# Fitting a helical minibinder to ribosomal protein uL18

How can a small protein grip a surface crowded with positive charge? On the large ribosomal subunit protein uL18 from Clostridium beijerinckii, this site mixed arginines and lysines with nonpolar side chains and exposed loop backbone. Covering such a surface displaces water, so a binder must compensate for the polar groups it buries.

The target sequence: MFKKVDKKASREKRHLRVRKKVFGTAERPRLSVFKSEKNIYAQVIDDINGVTLVAASSLEKDFAAKGGNKEGAKLVGELVAKKAIEKGIDVVVFDRGGYIYHGRIQELAQAAREAGLKF

The starting binder, 70 residues long: SKEEELEDIENNIMMYEGSIENIKKAIQRFKEEGDSPRNRRKIRKLKRLLREVQKDLRIDIREYRRVKAQ

A model of the two together, with the target as the first chain:
Amino acid sequence: MFKKVDKKASREKRHLRVRKKVFGTAERPRLSVFKSEKNIYAQVIDDINGVTLVAASSLEKDFAAKGGNKEGAKLVGELVAKKAIEKGIDVVVFDRGGYIYHGRIQELAQAAREAGLKF
Amino acid sequence: SKEEELEDIENNIMMYEGSIENIKKAIQRFKEEGDSPRNRRKIRKLKRLLREVQKDLRIDIREYRRVKAQ
Repeated sequence: MFKKVDKKASREKRHLRVRKKVFGTAERPRLSVFKSEKNIYAQVIDDINGVTLVAASSLEKDFAAKGGNKEGAKLVGELVAKKAIEKGIDVVVFDRGGYIYHGRIQELAQAAREAGLKF
Repeated sequence: SKEEELEDIENNIMMYEGSIENIKKAIQRFKEEGDSPRNRRKIRKLKRLLREVQKDLRIDIREYRRVKAQ
């Protein structure tokens, strides 16, 4: 008998399924995010050619916020979106990886949308 | 919360829908580049990925409906 009400286990299983399932092209690349305790990173990736088209992170020089909070995640989202748009990329597929769509991950995604990325 | 769980599932659904569209376009692109052993292998791998993502999309749509009905 499956445990229908174990929300943590169900969420973890759903997130594990996501890995390697999001595929980007040059025309609609993959917006990939990674976070650590103190930093957050975003990349826009063309999986056909195996290249990163643009990247942004809280480790960039003179970054105006801490990467460990929502303000920093918002800034990284804005920055990666602006870099992508400058290269003519305005449509992506968001790849949250195994992370919950919440907190810093969500802030990054919402900021990227507000800056003009469509996904 | 219910709202947070629905949003998490919705995000997954959107990721899969975008990925499916991209995979279909990539398959078509390799078909148009010409018939070769390399392109046939790439198309086979992409078709397998497409089936896996479509299956997971159906699972998450069903899960979304279940959570919403609670």

All structures and binding effects described here were computed, and none should be taken as an experimental finding. Each candidate was compared with its parent, the best design up to that point, and every substitution was made in the binder.

## 1. Asparagine 12 to glutamate and serine 19 to phenylalanine

Against the parent, this pair was predicted to leave a far poorer binder. Asn12 had hydrogen-bonded to target Arg96, and Ser19 to the backbone of target Lys21 and Phe23. The candidate could not be placed reliably on the target, so its contacts were unknown, and neither substitution could be blamed alone.

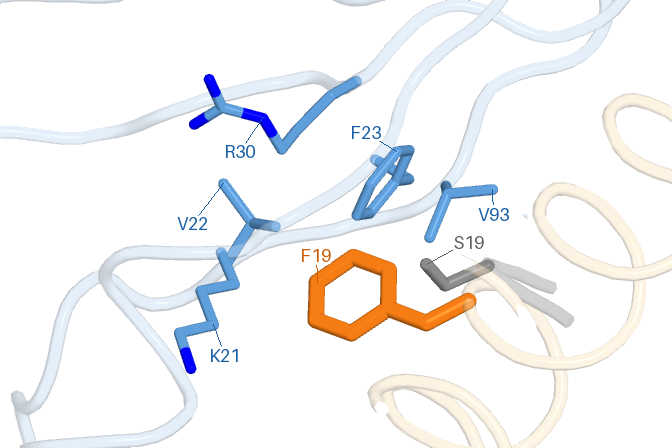
Serine 19 (gray) to phenylalanine (orange), with target Lys21, Val22, Phe23, Arg30 and Val93 in blue. The close-ups each come from a single predicted structure, whose polar contacts are dashed; the text goes by what most predictions agree on, which may be fewer bonds.

## 2. Asparagine 11 to methionine

Put simply, methionine 11 made the binder stick more tightly in the model. From the first helix, Asn11 had rested against target Tyr101. Methionine kept that contact and also reached Phe94, suggesting that a flexible, nonpolar chain suited these aromatic rings better than an amide. This candidate became the parent.

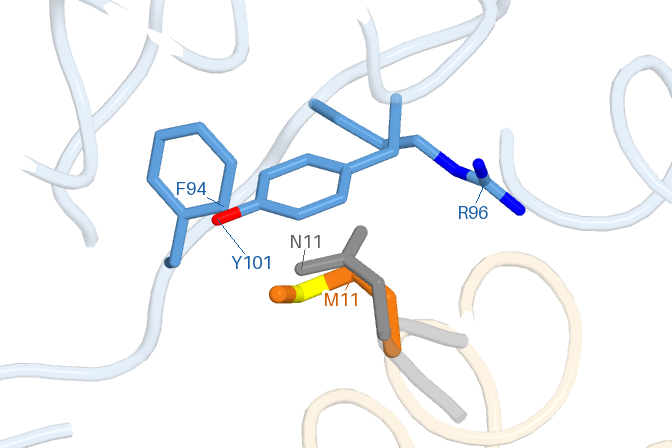
Asparagine 11 to methionine, with target Phe94, Arg96 and Tyr101.

## 3. Aspartate 60 to glutamate

The computed verdict on glutamate 60 was that binding worsened. Both acids, on the second helix, lay against target Arg14 and formed a salt bridge with Arg17, so local contacts did not explain the drop. Among shifts elsewhere, binder Glu5 lost its salt bridge to target Arg11. Aspartate stayed.

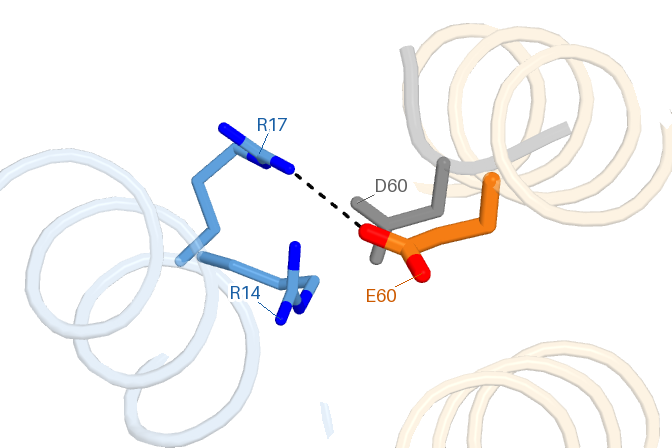
Aspartate 60 to glutamate, with target Arg14 and Arg17.

## 4. Methionine 14 to glutamate

The prediction placed glutamate 14 about level with the parent. Methionine had only grazed target Arg113 and Phe119, whereas glutamate formed a salt bridge with Arg113. Meanwhile, binder Glu5 lost its bridge to target Arg14. An exposed ion pair may add little in water, and the substitution was not kept.

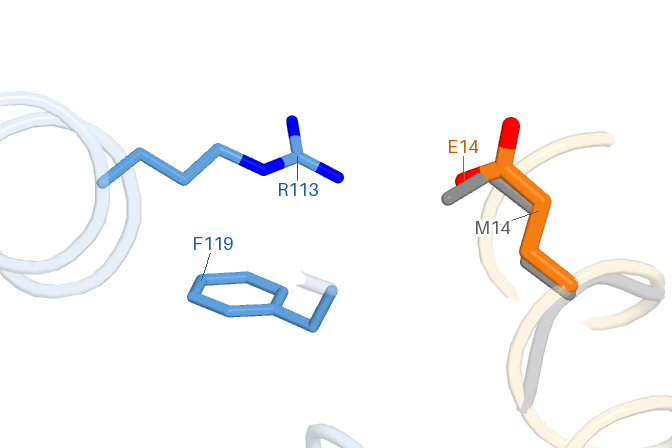
Methionine 14 to glutamate, with target Arg113 and Phe119.

## 5. Aspartate 60 to tyrosine

With tyrosine 60 in place, the modelled binder engaged the target less well than the parent did. Tyrosine hydrogen-bonded to the backbone of target Leu16 and Arg17, but the salt bridge to Arg17 was gone, as were those from binder Glu5 and Asp8 to target Arg14. Since glutamate also fell short, aspartate's compact size probably mattered, and it was retained.

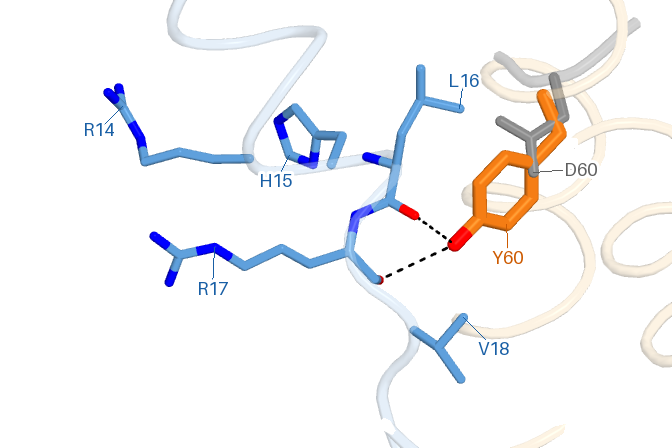
Aspartate 60 to tyrosine, with target Arg14 through Val18.

## 6. Serine 19 to glutamine and glutamate 63 to isoleucine

For this pair, binding was expected to be far weaker than the parent's. Gln19 preserved serine's hydrogen bonds to the target backbone, while Ile63 gave up glutamate's bond to target Ser10. Binder Met15 also lost touch with target Phe94 and Asp95. The effects could not be separated, and both substitutions were dropped.

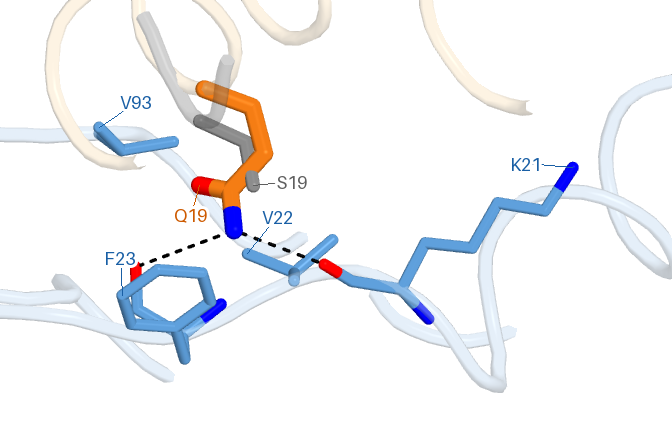
Serine 19 to glutamine, with target Lys21, Val22, Phe23 and Val93.

## 7. Serine 19 to tyrosine

Compared with the parent, tyrosine 19 was predicted to give a far poorer binder. The ring reached target Arg30 and Val93, but serine's bond to the Phe23 backbone disappeared. Farther away, binder Asp8 lost its hydrogen bond to target His15. The added bulk may have pushed the helix out of position, so extra contacts need not mean a better fit.

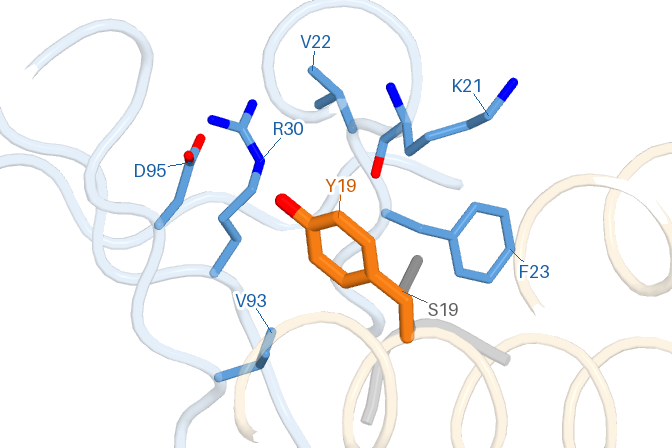
Serine 19 to tyrosine, with target Lys21, Val22, Phe23, Arg30, Val93 and Asp95.

## 8. Methionine 14 to isoleucine and asparagine 22 to tyrosine

In short, these substitutions made the predicted grip much looser. Met14 had been peripheral, whereas Asn22 had nestled against target Phe23, Thr25 and Arg28 and hydrogen-bonded to that loop's backbone. This made position 22 the likelier cause, but neither substitution was tested alone, and no trustworthy bound structure emerged.

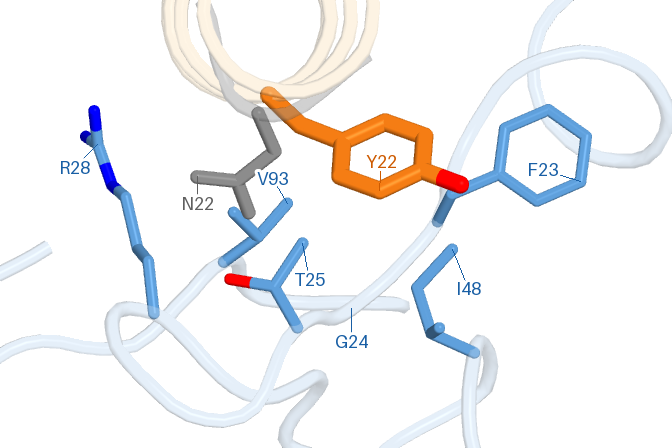
Asparagine 22 to tyrosine, with target Phe23, Gly24, Thr25, Arg28, Ile48 and Val93.

## 9. Serine 19 to asparagine

The model's verdict on asparagine 19 was that binding probably worsened. The bonds to the backbone of target Lys21 and Phe23 survived, but serine's contact with Val22 did not. Binder Met15 traded target Phe94, Asp95 and Arg96 for Val22 and Val93, hinting that even this modest amide disturbed the neighboring fit. The parent stood.

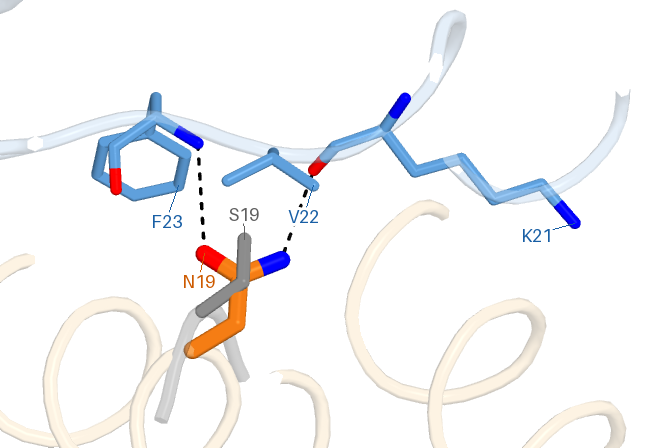
Serine 19 to asparagine, with target Lys21, Val22 and Phe23.

## 10. Asparagine 12 to threonine

The calculation ranked threonine 12 above the parent. Like asparagine, it leaned on target Arg14 and hydrogen-bonded to Arg96. The gains lay elsewhere: binder Met15 touched target Val22, and binder Asp56 formed a salt bridge with target Arg17. A more compact polar residue may have let the helices settle better. Thr12 joined Met11 in the new parent.

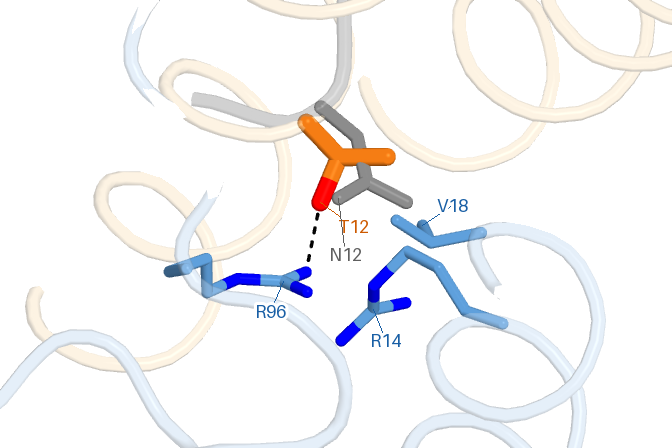
Asparagine 12 to threonine, with target Arg14, Val18 and Arg96.

## 11. Arginine 29 to aspartate

With aspartate 29, the binder was predicted to engage the target about as well as the parent. Arginine had formed a salt bridge with target Glu27, while aspartate found no lasting partner. Tolerance of a full charge reversal suggested that this bridge contributed little. Arg29 remained.

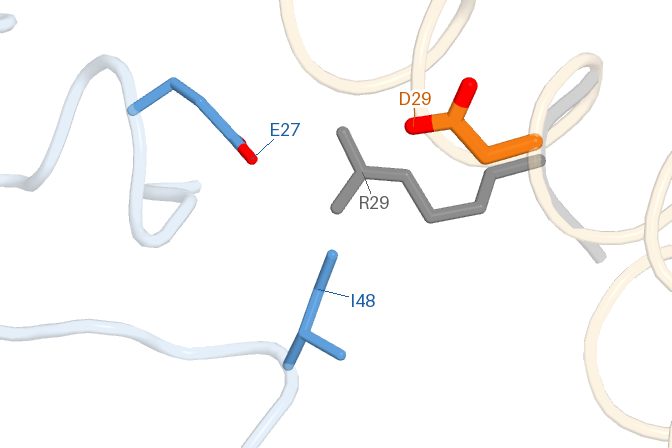
Arginine 29 to aspartate, with target Glu27 and Ile48.

## 12. Arginine 66 to valine

For the valine 66 candidate, expected binding was roughly on par with the parent's. Neither side chain, near the end of the second helix, made persistent contact with the target, which likely explained the indifference. Valine was not carried forward.

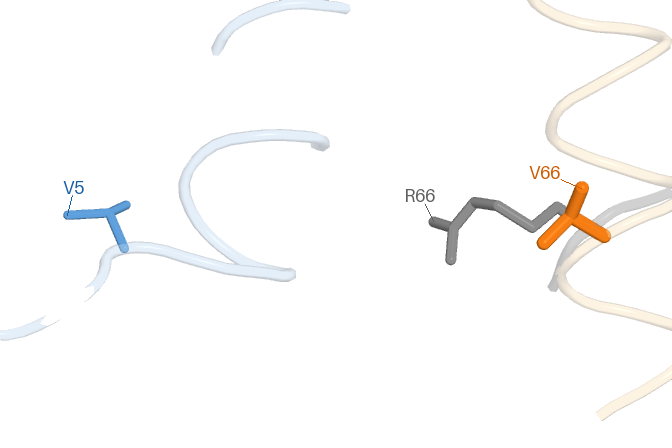
Arginine 66 to valine, with target Val5.

## 13. Methionine 15 to glutamate

Relative to the parent, glutamate 15 was predicted to make a poorer binder. Methionine had spread across target Val18, Val22, Phe94, Asp95 and Arg96. Glutamate gained a salt bridge to Arg96 but lost the valines and Asp95. The ion pair apparently could not repay the cost of putting a charge in this partly nonpolar patch, and methionine stayed.

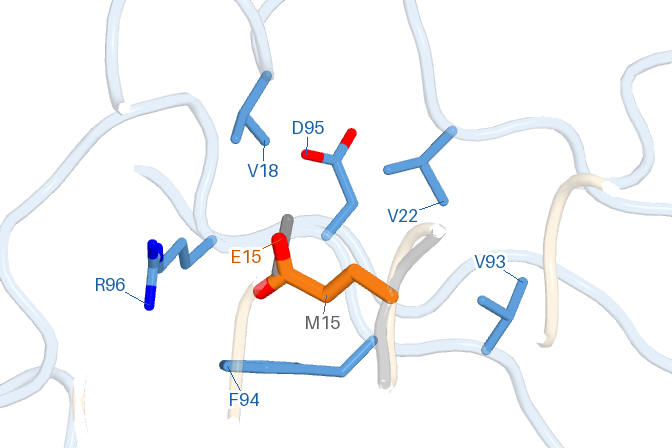
Methionine 15 to glutamate, with target Val18, Val22 and Val93 through Arg96.

## 14. Aspartate 8 to tryptophan

Put plainly, tryptophan 8 made the binder stick far less tightly in the prediction. Aspartate had formed salt bridges with target Arg14 and Arg96, plus hydrogen bonds to His15 and the Tyr101 backbone. A large, neutral ring presumably could not replace that network, although there was no dependable bound arrangement to inspect.

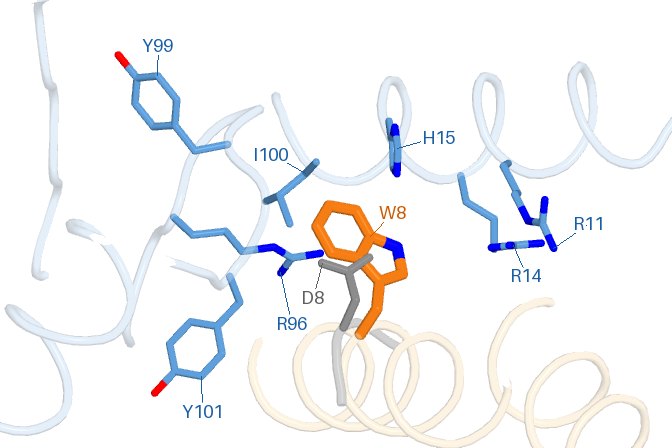
Aspartate 8 to tryptophan, with target residues including Arg14, His15, Arg96 and Tyr101.

## 15. Arginine 29 to lysine and proline 37 to arginine

The computed verdict on this pair was that binding held about steady. Lys29 only brushed target Glu27, arginine's former salt-bridge partner, and position 37 had no stable target contact before or after. Neither substitution was adopted.

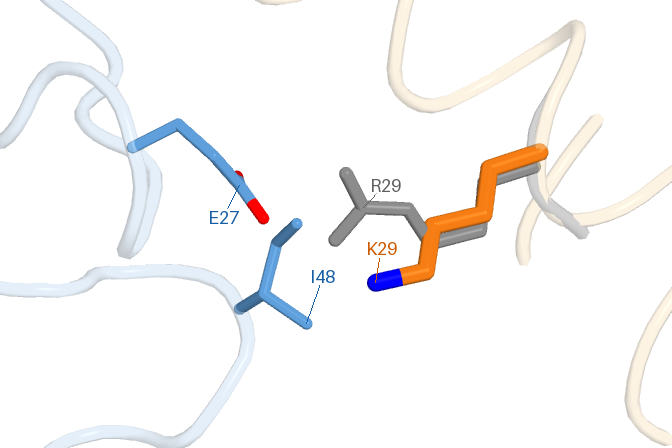
Arginine 29 to lysine, with target Glu27 and Ile48.

## 16. Glutamate 7 to alanine and serine 19 to threonine

Modelling placed this pair above the parent. Position 7 merely skimmed target Tyr101 and Gln106 with either side chain. Thr19 exchanged serine's hydrogen bonds to the target backbone for packing against Phe23, and binder Asp8 gained contacts with target Arg96 and Tyr101. Threonine's methyl group may have suited Phe23, but neither substitution could be credited alone. Both were kept.

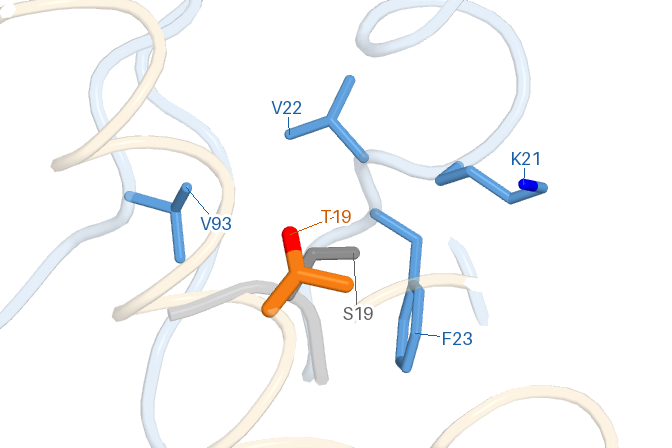
Serine 19 to threonine, with target Lys21, Val22, Phe23 and Val93.

## What the target wants from a binder

Candidate 16 was the best design overall, carrying Ala7, Met11, Thr12 and Thr19. It was predicted to bind far better than the start, with a confidently modelled interface.

Its sequence: SKEEELADIEMTIMMYEGTIENIKKAIQRFKEEGDSPRNRRKIRKLKRLLREVQKDLRIDIREYRRVKAQ

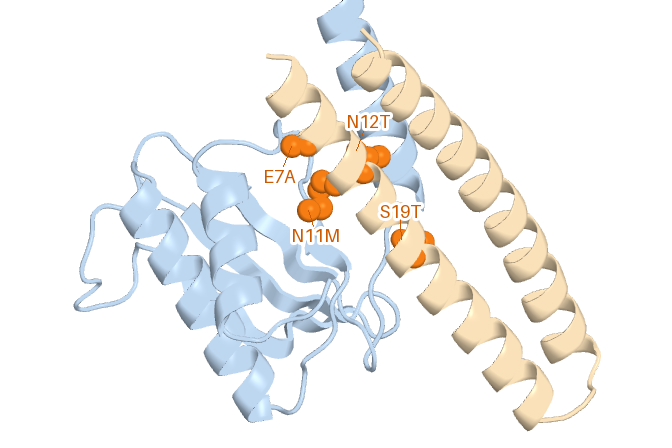
The final complex, with the target in pale blue, the binder in pale orange and side chains that differ from the start as orange spheres.

The predictions favored short acids facing the target's arginines: binder Asp8 against Arg14 and Arg96, and binder Asp60 against Arg17. They also favored flexible, nonpolar side chains at binder positions 11 and 15, the former covering target Phe94 and Tyr101, the latter Val18 and Val22. Small hydroxyl-bearing residues did best at binder positions 12 and 19, while binder Asn22 supplied an amide for the target's loop backbone.

The changes to avoid, by these predictions, were a bulky ring at binder position 8, an acid at 15, rings and probably amides at 19, and longer side chains at 60. Adding or removing peripheral salt bridges at 14 and 29 made little computed difference. Even on this positively charged surface, an acid appeared to help only where its length and surroundings suited it.